How can a small protein cover a surface that mixes greasy side chains, negative charges and the edge of a β-strand? Each asks for a different kind of partner, and all lie close together at this site on a DUF1652 domain-containing protein from Pseudomonas.

The target sequence is: MIFPAACARLQNHFAPLGFEGVLSSPTSMTARVYDPQSGENLVVITCIPCGTTLSEDDVMIIAHAIEIELEVLEFRAQRTTDSNAG

The starting design is a 92-residue minibinder: SRRRAELEEKAREAFNSLSPELQKKVKEAILEKAREMGAEVEIHSPIGYKAKDGLFLLLEARDKKDPSKIYYAGVYVRKDTVKALIYRRASQ

Here is the predicted structure of the unmutated complex.
């Protein structure tokens, strides 16, 4: 699928969280998932090999990888927020 | 930490459930993708998994020349095929 269509699918997948994918070079992509209310980045991954198209498998790998990253970070973020770690 | 440790344990179990040939294919796919980015990496333990329509694994890999440089490999395993994508976390 073309890059904009892949990003739209990932945006749908992560809703209601924000998702943004950008081609950071002709051969690589940066993807971020963020809290749309605060603008805070929750996960940012870089150096994803990418051309002007992404396979369905590539999109699925990106989605699953970010889900795991969010699972780990959300667990830690919830404890930090709850405890007011300060 | 208990939930993260449980995820990592399940990921190791999932990887270990693969045949030795598939385990080798997973590692080879990661090494190949790292070389496409200009890196030689040492593959470390799995850090996550998902089991939908096959097996998805997330593994950590470290640059051999600079072990502080960490890559992450998402690997999708279906029957006898392996597809991998490598990435980095943003430096923060």
């Amino acid at each position: 699928m073309i890059f904009p269509a892949a990003c739209a699918r990932l945006q749908n997948h992560f809703a209601p969280l924000g998702f943004e994918g950008v081609l950071s070079s002709p051969t690589s992509m940066t993807a971020r998932v963020y809290d749309p209310q605060s603008g805070e980045n929750l996960v940012v991954i870089t150096c994803i090999p990418c051309g002007t198209t992404l396979s369905e498998d590539d999109v699925m790998i990106i989605a699953h990888a970010i889900e795991i990253e969010l699972e780990v970070l959300e667990f830690r973020a919830q404890r930090t927020t709850d405890s007011n770690a300060g | 930490s208990r939930r993260r440790a449980e995820l990592e344990e399940k990921a190791r179990e999932a990887f270990n459930s693969l045949s030795p040939e598939l385990q080798k294919k997973v590692k080879e796919a990661i090494l190949e993708k790292a070389r496409e980015m200009g890196a030689e990496v040492e593959i470390h333990s799995p850090i996550g998994y998902k089991a939908k329509d096959g097996l998805f694994l997330l593994l950590e890999a470290r640059d051999k020349k600079d072990p502080s440089k960490i890559y992450y490999a998402g690997v999708y395993v279906r029957k006898d095929t392996v597809k991998a994508l490598i990435y980095r976390r943003a430096s923060q």

All structures and outcomes here come from computation, and none from experiment. Each round mutates the current lead, the best design so far. Mutated residues belong to the binder, and the partners they touch belong to the target.

Round 1 makes p.Lys50Thr, p.Ile86Met and p.Arg88Asn. Lys50, on strand 2, lies against target His64 and Ile68 and forms a salt bridge with Glu67. On strand 5, Ile86 touches Pro49 and Arg88 hydrogen-bonds to Thr46. My prediction is that these mutations greatly weaken binding. Thr50 reaches only His64, Met86 makes little contact, and Asn88 keeps the backbone pairing with Thr46 but loses a further hydrogen bond. The missing salt bridge plausibly contributes.

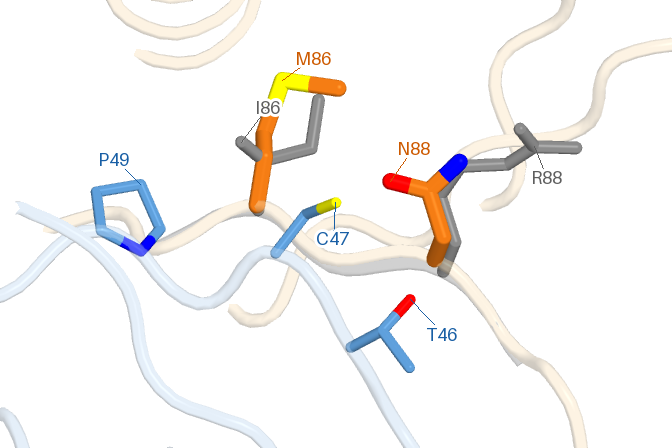
Mutations p.Arg88Asn and p.Ile86Met near target Thr46, Cys47 and Pro49, with old side chains gray, new ones orange and target residues blue. These views use one predicted model apiece and draw its polar contacts as dashes; a bond that most other predictions lack is treated as absent in the text.

Round 2 alters strand 5 and the following loop with p.Leu85Ile, p.Arg89Asp and p.Ala90Val. Leu85 touches target Ile48, Ile61 and Ile62, Arg89 pairs with Glu69, and Ala90 bonds to the Val44 backbone. Let's talk about this set: it is predicted to hurt binding. Ile85 loses Ile48, Val90 adds Thr46, and Asp89 sits near Glu69, where repulsion probably replaces attraction.

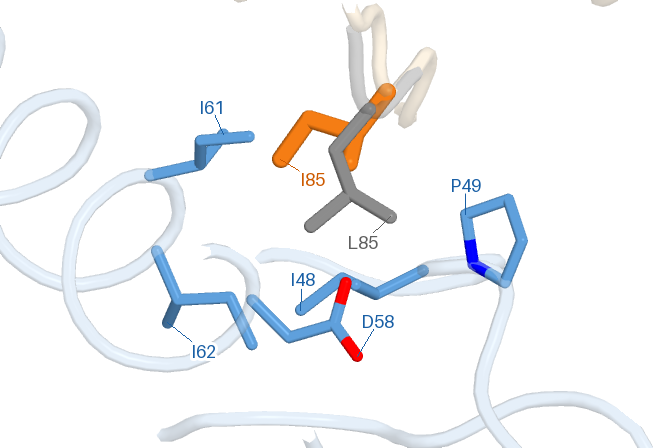
Mutation p.Leu85Ile among target Ile48, Ile61 and Ile62.

Round 3 tries p.Leu7Phe, p.Leu58Gln and p.Ile86Val. Leu7, in helix 1, only grazes the target, Leu58 on strand 3 rests on Ile68, and Ile86 meets Pro49. Following these mutations, the binder is expected to bind less tightly. Phe7 reaches Ile68 and Phe75, while Val86 makes little contact. Gln58 hydrogen-bonds to Glu69 as binder Tyr87 loses its own bond there, so the amide may merely displace an existing partner.

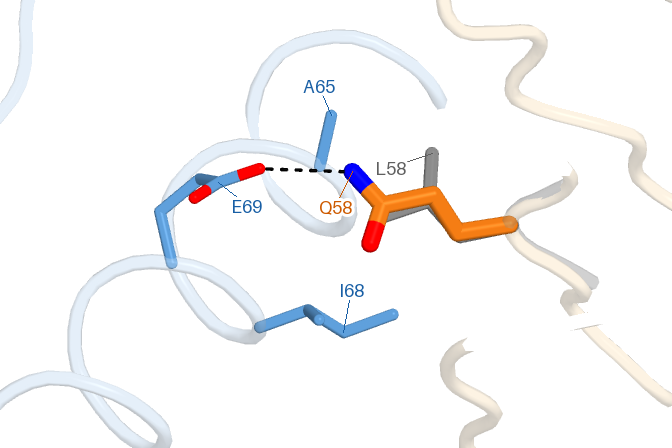
Mutation p.Leu58Gln beside target Ala65, Ile68 and Glu69.

Round 4 combines p.Phe56Tyr, p.Gly74Ala and p.Leu85Ile on strands 3, 4 and 5. Phe56 covers target Ile61, His64, Ala65 and Ile68, Gly74 grazes Ile61, and Leu85 touches Ile48, Ile61 and Ile62. My prediction is that the combination strengthens binding, and it becomes the current lead. Tyr56 keeps Ile61 and His64, Ala74 makes only light contact, and Ile85 keeps Ile61 and Ile62. Binder Leu58 and Tyr87 now lie against Glu69. Replacing glycine and adding a β-branched residue may steady the sheet, though no single mutation can be credited.

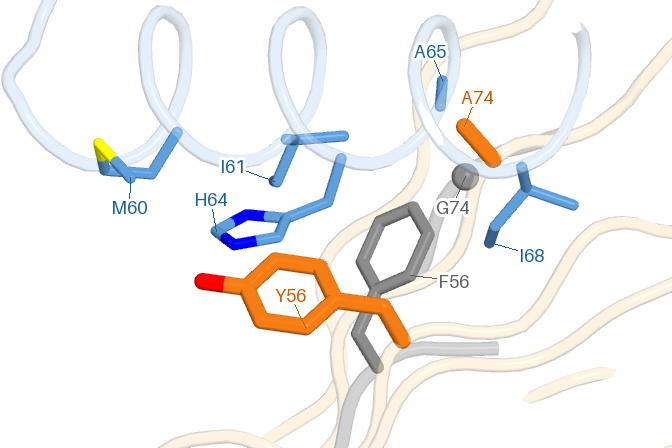
Mutations p.Phe56Tyr and p.Gly74Ala facing target Ile61, His64 and Ala65.

Round 5 applies p.Tyr56Phe, p.Tyr76His and p.Ile85Phe to this lead. All three old residues, including Tyr76 on strand 4, touch target Ile61. Consider their joint effect: it is predicted to hurt binding badly. Each replacement keeps Ile61, while Phe56 adds Met60 and Phe85 adds Ile48 and Pro49. The contacts do not explain the decline, a reminder that touching more need not mean fitting better.

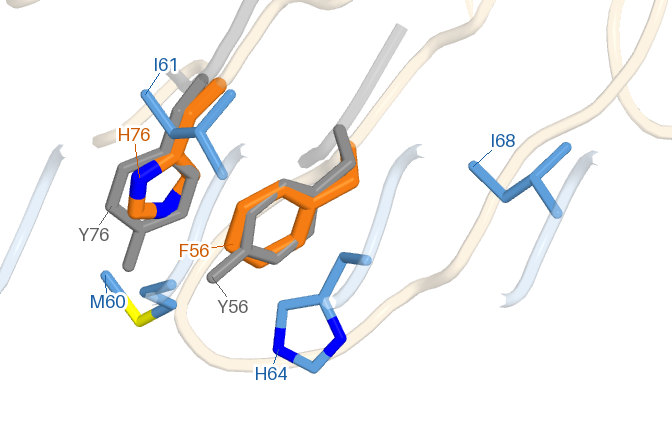
Mutations p.Tyr56Phe and p.Tyr76His near target Met60, Ile61 and His64.

Round 6 introduces p.Arg3Met, p.Lys83Thr and p.Ile86Glu. In the current lead, Arg3 in helix 1 has no stable partner, Lys83 on strand 5 forms a salt bridge with target Asp57, and Ile86 skims the loop from Cys47 to Pro49. Following these mutations, binding is expected to be far weaker, and the binder cannot be placed reliably. Any explanation is tentative, but removing positive charges while adding a negative one probably suits this acidic site poorly.

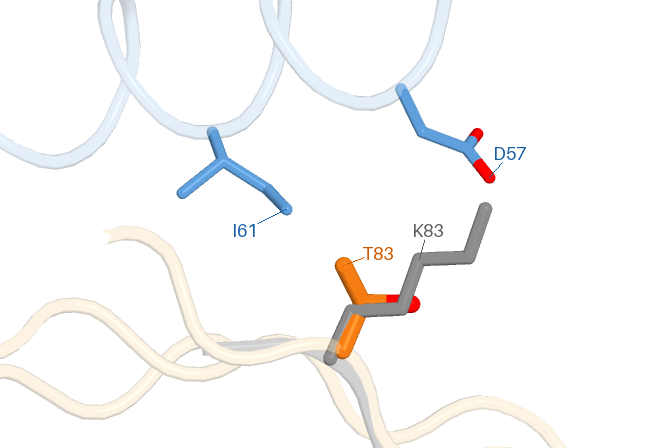
Mutation p.Lys83Thr near target Asp57 and Ile61, with the variant overlaid on the current lead's pose.

Round 7 makes p.Leu7Tyr, p.Arg88Lys and p.Ala90Ile. Leu7 now touches target Glu71 and Val72, while Arg88 and Ala90 pair with Thr46 and Val44. My prediction is that this set weakens binding. Tyr7 hydrogen-bonds to Glu71 and trades Val72 for Phe75, Ile90 adds Thr46, and Lys88 keeps only the backbone pairing. Charge is conserved, so the cost may lie in altered packing or the lost hydrogen bond to Thr46.

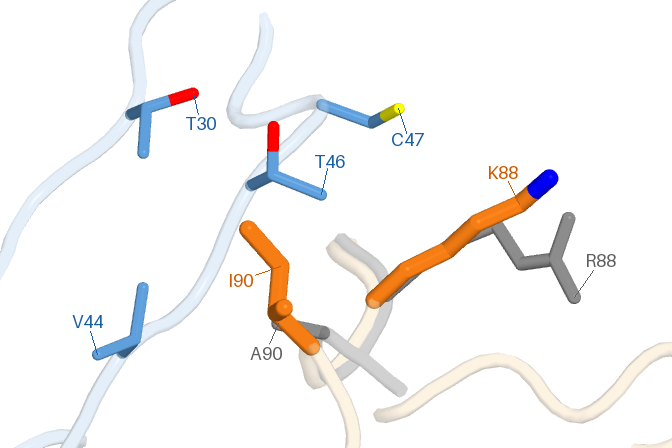
Mutations p.Arg88Lys and p.Ala90Ile along target Val44, Thr46 and Cys47.

Round 8 tests p.Lys50His, p.Lys83Asn and p.Arg89Phe. The old residues form salt bridges with target Glu67, Asp57 and Glu69, respectively. Let's take them together: in the model, they hurt binding severely. His50 hydrogen-bonds to His64, Asn83 hardly reaches the target, and Phe89 lies against Ile45 and Glu69. These neutral contacts apparently cannot replace the charge pairs.

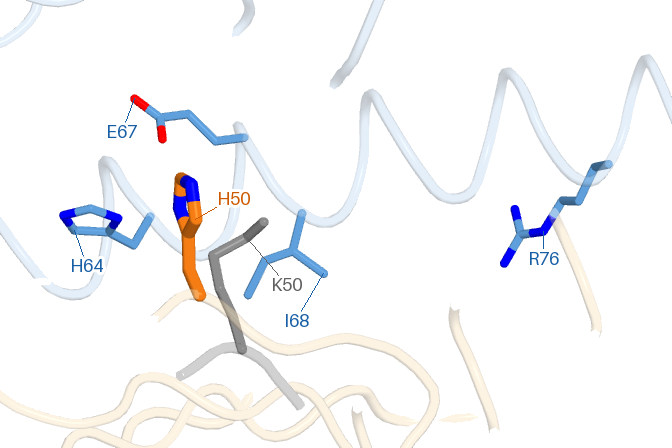
Mutation p.Lys50His beside target His64, Glu67 and Ile68.

Round 9 brings p.Ser1Asn, p.Lys50Arg and p.Arg88Asp. The terminal Ser1 hydrogen-bonds to target Glu74, Lys50 pairs with Glu67, and Arg88 bonds to Thr46. Following these mutations, the binder is predicted to bind much less tightly. Asn1 has no lasting contact, and Asp88 retains only the backbone pairing. Arg50 hydrogen-bonds to His64 but forms no salt bridge, suggesting that a charge needs suitable geometry as well as a suitable sign.

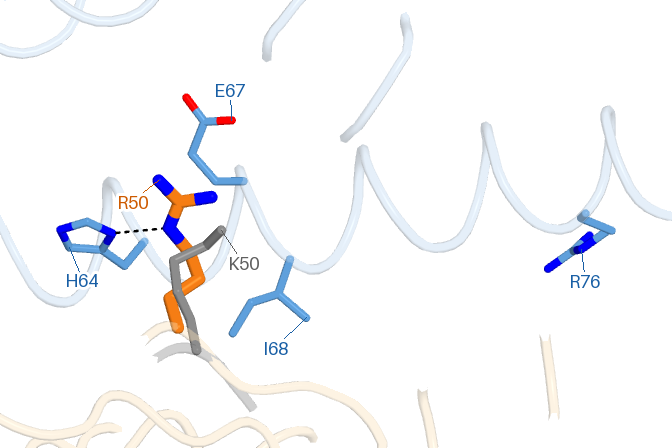
Mutation p.Lys50Arg beside target His64, Glu67 and Ile68.

Round 10 makes p.Tyr87Trp, p.Arg88Ser and p.Ala90Gln. Tyr87, on strand 5, touches target Ile45 and Ile48 and hydrogen-bonds to Glu69, while Arg88 and Ala90 pair with the target strand. My prediction is that binding weakens sharply. Trp87 touches Ile45 and Ala65 without bonding to Glu69, and binder Arg89 loses its salt bridge. Gln90 bonds to Thr46, but the backbone pairing at 88 and 90 disappears, so the strands probably no longer align.

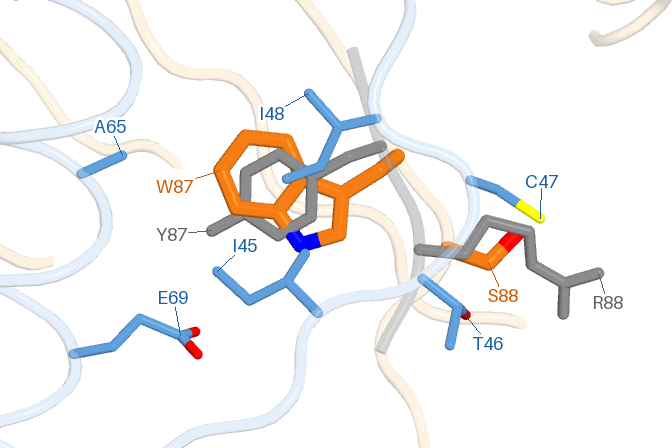
Mutations p.Tyr87Trp and p.Arg88Ser near target Ile45, Thr46 and Glu69.

Round 11 tries p.Gly48Val, p.Ile85Trp and p.Tyr87Asp. Gly48, on strand 2, grazes target Ile68, Ile85 rests on Ile61 and Ile62, and Tyr87 spans Ile45, Ile48 and Glu69. Let's look at the result: predicted binding suffers greatly, and no dependable arrangement of the complex emerges. Crowding by tryptophan, or a carboxylate placed among isoleucines and near a glutamate, could be responsible.

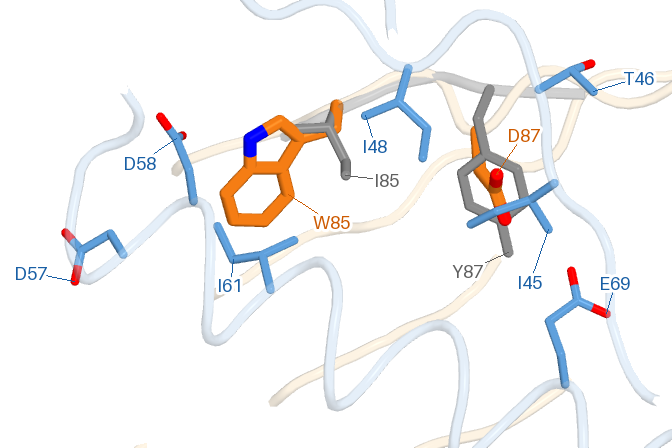
Mutations p.Tyr87Asp and p.Ile85Trp near target Ile45, Ile48, Ile61 and Glu69, with the variant overlaid on the current lead's pose.

Round 12 combines p.Arg4Glu, p.Gly48Ser and p.Tyr87Phe. Arg4, in helix 1, skims target Val72 and Glu74, Gly48 skims Ile68, and Tyr87 bonds to Glu69. Following these mutations, looser binding is expected. The binder shifts: Glu4 pairs with Arg76 and Arg79, and Ser48 bonds to the Ile68 backbone, but Phe87 nearly leaves the target and binder Lys50 loses packing against Glu67 and Ile68. The tyrosine hydroxyl may help set the orientation, although the new bonds could also pull the binder aside.

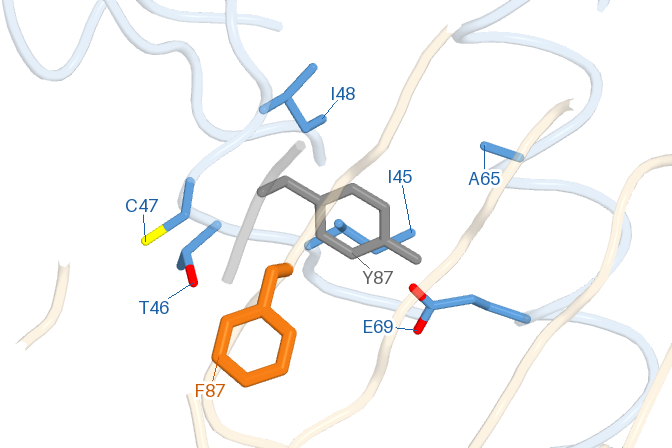
Mutation p.Tyr87Phe among target Ile45, Ile48 and Glu69.

Round 13 introduces p.Leu7Ile, p.Ile85Val and p.Arg89Glu. Leu7 touches target Glu71 and Val72, Ile85 touches Ile61 and Ile62, and Arg89 pairs with Glu69. My prediction is that these mutations weaken binding. Ile7 loses Val72, Val85 loses Ile62, and Glu89 lies against Glu69. As with aspartate in round 2, like charges probably repel.

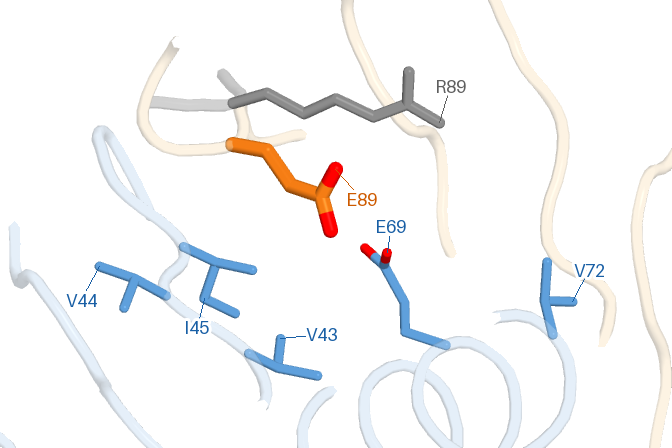
Mutation p.Arg89Glu near target Ile45, Glu69 and Val72.

Round 14 tests p.Tyr56Lys, p.Tyr76Asn and p.Lys83Gly. Both tyrosines cover target Ile61, and Lys83 pairs with Asp57. Let's talk about this trio: it is computed to hurt binding greatly. Lys56 touches only His64, Asn76 and Gly83 scarcely reach the target, and binder Lys50 loses its packing. Uncovering the hydrophobic Ile61 while giving up a salt bridge is a likely cause.

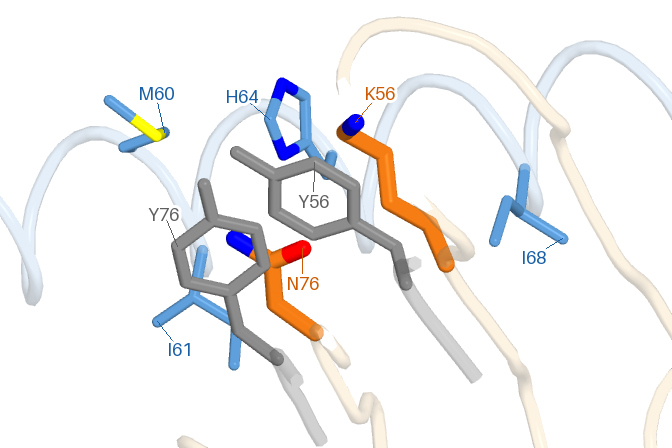
Mutations p.Tyr56Lys and p.Tyr76Asn facing target Met60, Ile61 and His64.

Round 15 makes p.Tyr56Thr, p.Ala74Val and p.Ala90Ile. Tyr56 lies on target Ile61 and His64, Ala74 grazes Ile61 and Ala65, and Ala90 pairs with Val44. Following these mutations, the binder is expected to bind far less tightly. Thr56 bonds to His64 but leaves Ile61, Val74 presses on Ile61 and Ala65, and Ile90 adds Thr46. Binder Lys83 loses its salt bridge. Bulk added elsewhere seems a poor substitute for the aromatic ring.

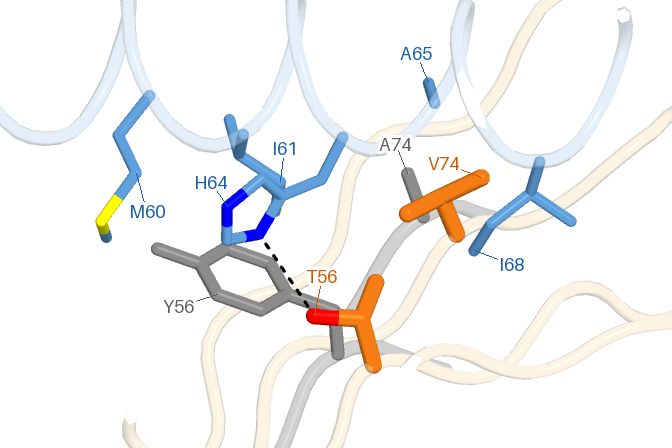
Mutations p.Tyr56Thr and p.Ala74Val facing target Ile61, His64 and Ala65.

Round 16 brings p.Ser45Gly on strand 1, p.Tyr49Arg on strand 2 and p.Lys52Val in a loop. Ser45 has no stable partner, Tyr49 skims target Ile68 and Glu71, and Lys52 skims His64. My prediction is that this set strengthens binding, and it becomes the current lead. Val52 settles on His64, while Gly45 and Arg49 make little or no contact. Binder Lys50 leaves His64 and gains a salt bridge with Glu71. Valine may free that lysine to reach another acid, though the three mutations are not tested separately.

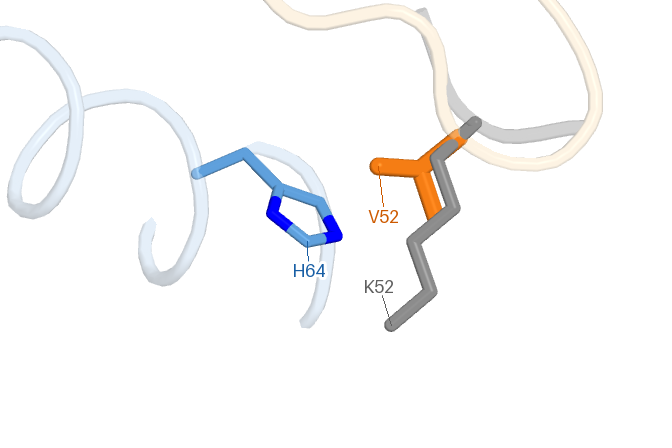
Mutation p.Lys52Val beside target His64.

Round 17 applies p.Ile86Val, p.Arg88Glu and p.Ala90Val to the new lead. Ile86 skims the target loop around Pro49, while Arg88 and Ala90 bond to Thr46 and Val44. Consider these together: they are predicted to hurt binding. Val86 stays peripheral, Val90 adds Thr46, and the backbone pairing survives. Glu88, however, loses the further hydrogen bond to Thr46 and brings negative charge toward an acidic target, and either could matter.

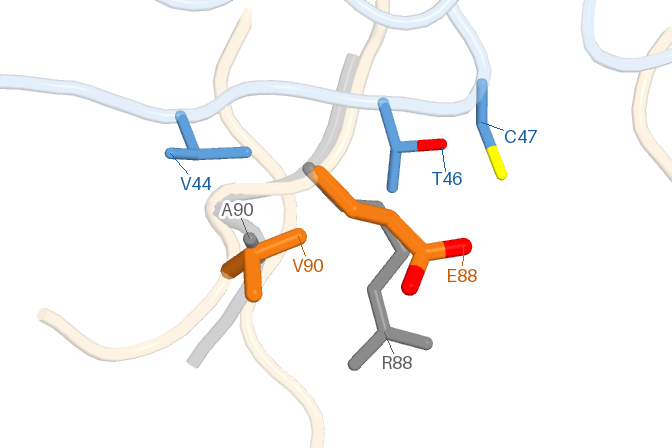
Mutations p.Arg88Glu and p.Ala90Val along target Val44, Thr46 and Cys47.

Round 18 tries p.Arg4Leu, p.Lys50Phe and p.Leu57Val. Arg4 grazes target Val72 and Glu74, Leu57 on strand 3 grazes Ile68, and Lys50 bridges Glu67 and Glu71. Following these mutations, predicted binding is far weaker. Leu4 meets Phe75, Val57 has no lasting contact, and Phe50 covers His64, Glu67 and Ile68. The ring offers the glutamates no countercharge, which probably outweighs the added packing.

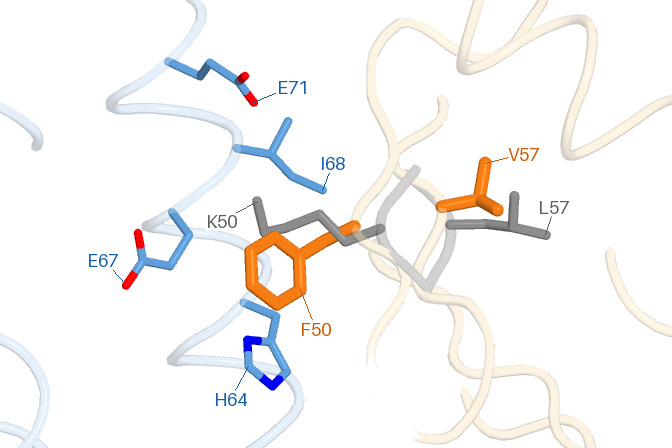
Mutations p.Lys50Phe and p.Leu57Val near target His64, Glu67, Ile68 and Glu71.

The best design overall is the lead from round 16, carrying p.Ser45Gly, p.Tyr49Arg, p.Lys52Val, p.Phe56Tyr, p.Gly74Ala and p.Leu85Ile. Its predicted binding is far better than that of the starting design, and its interface is modelled with confidence.

Its sequence is: SRRRAELEEKAREAFNSLSPELQKKVKEAILEKAREMGAEVEIHGPIGRKAVDGLYLLLEARDKKDPSKIYYAAVYVRKDTVKAIIYRRASQ

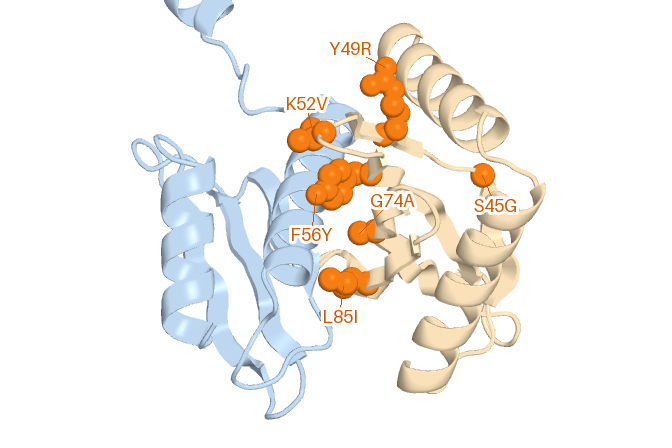
The whole final complex, with the target pale blue, the binder pale orange and side chains that differ from the start as orange spheres.

For this target, the predictions favor a binder that pairs with the exposed strand and lays its sheet across the neighboring helix. Binder Arg88 and a small Ala90 supply the backbone pairing with target Thr46 and Val44. Binder Tyr87 links the two regions, with its ring on Ile45, Ile48 and Ala65 and a hydrogen bond to Glu69. Along the helix, the favored cover is tyrosine at binder positions 56 and 76 and isoleucine at 85 around target Ile61, with Leu58 on Ile68 and Val52 on His64.

Around that core, the predictions favor long, positive binder side chains: Lys50 for target Glu67 and Glu71, Arg89 for Glu69, and Lys83 for Asp57 or, in the final model, Asp58. Because mutations always come in groups, each positional preference remains an inference. With that caution, the predictions argue against acids at binder positions 86 through 89, large rings at 85, losing the ring at 56, and trading salt bridges for extra hydrophobic contact.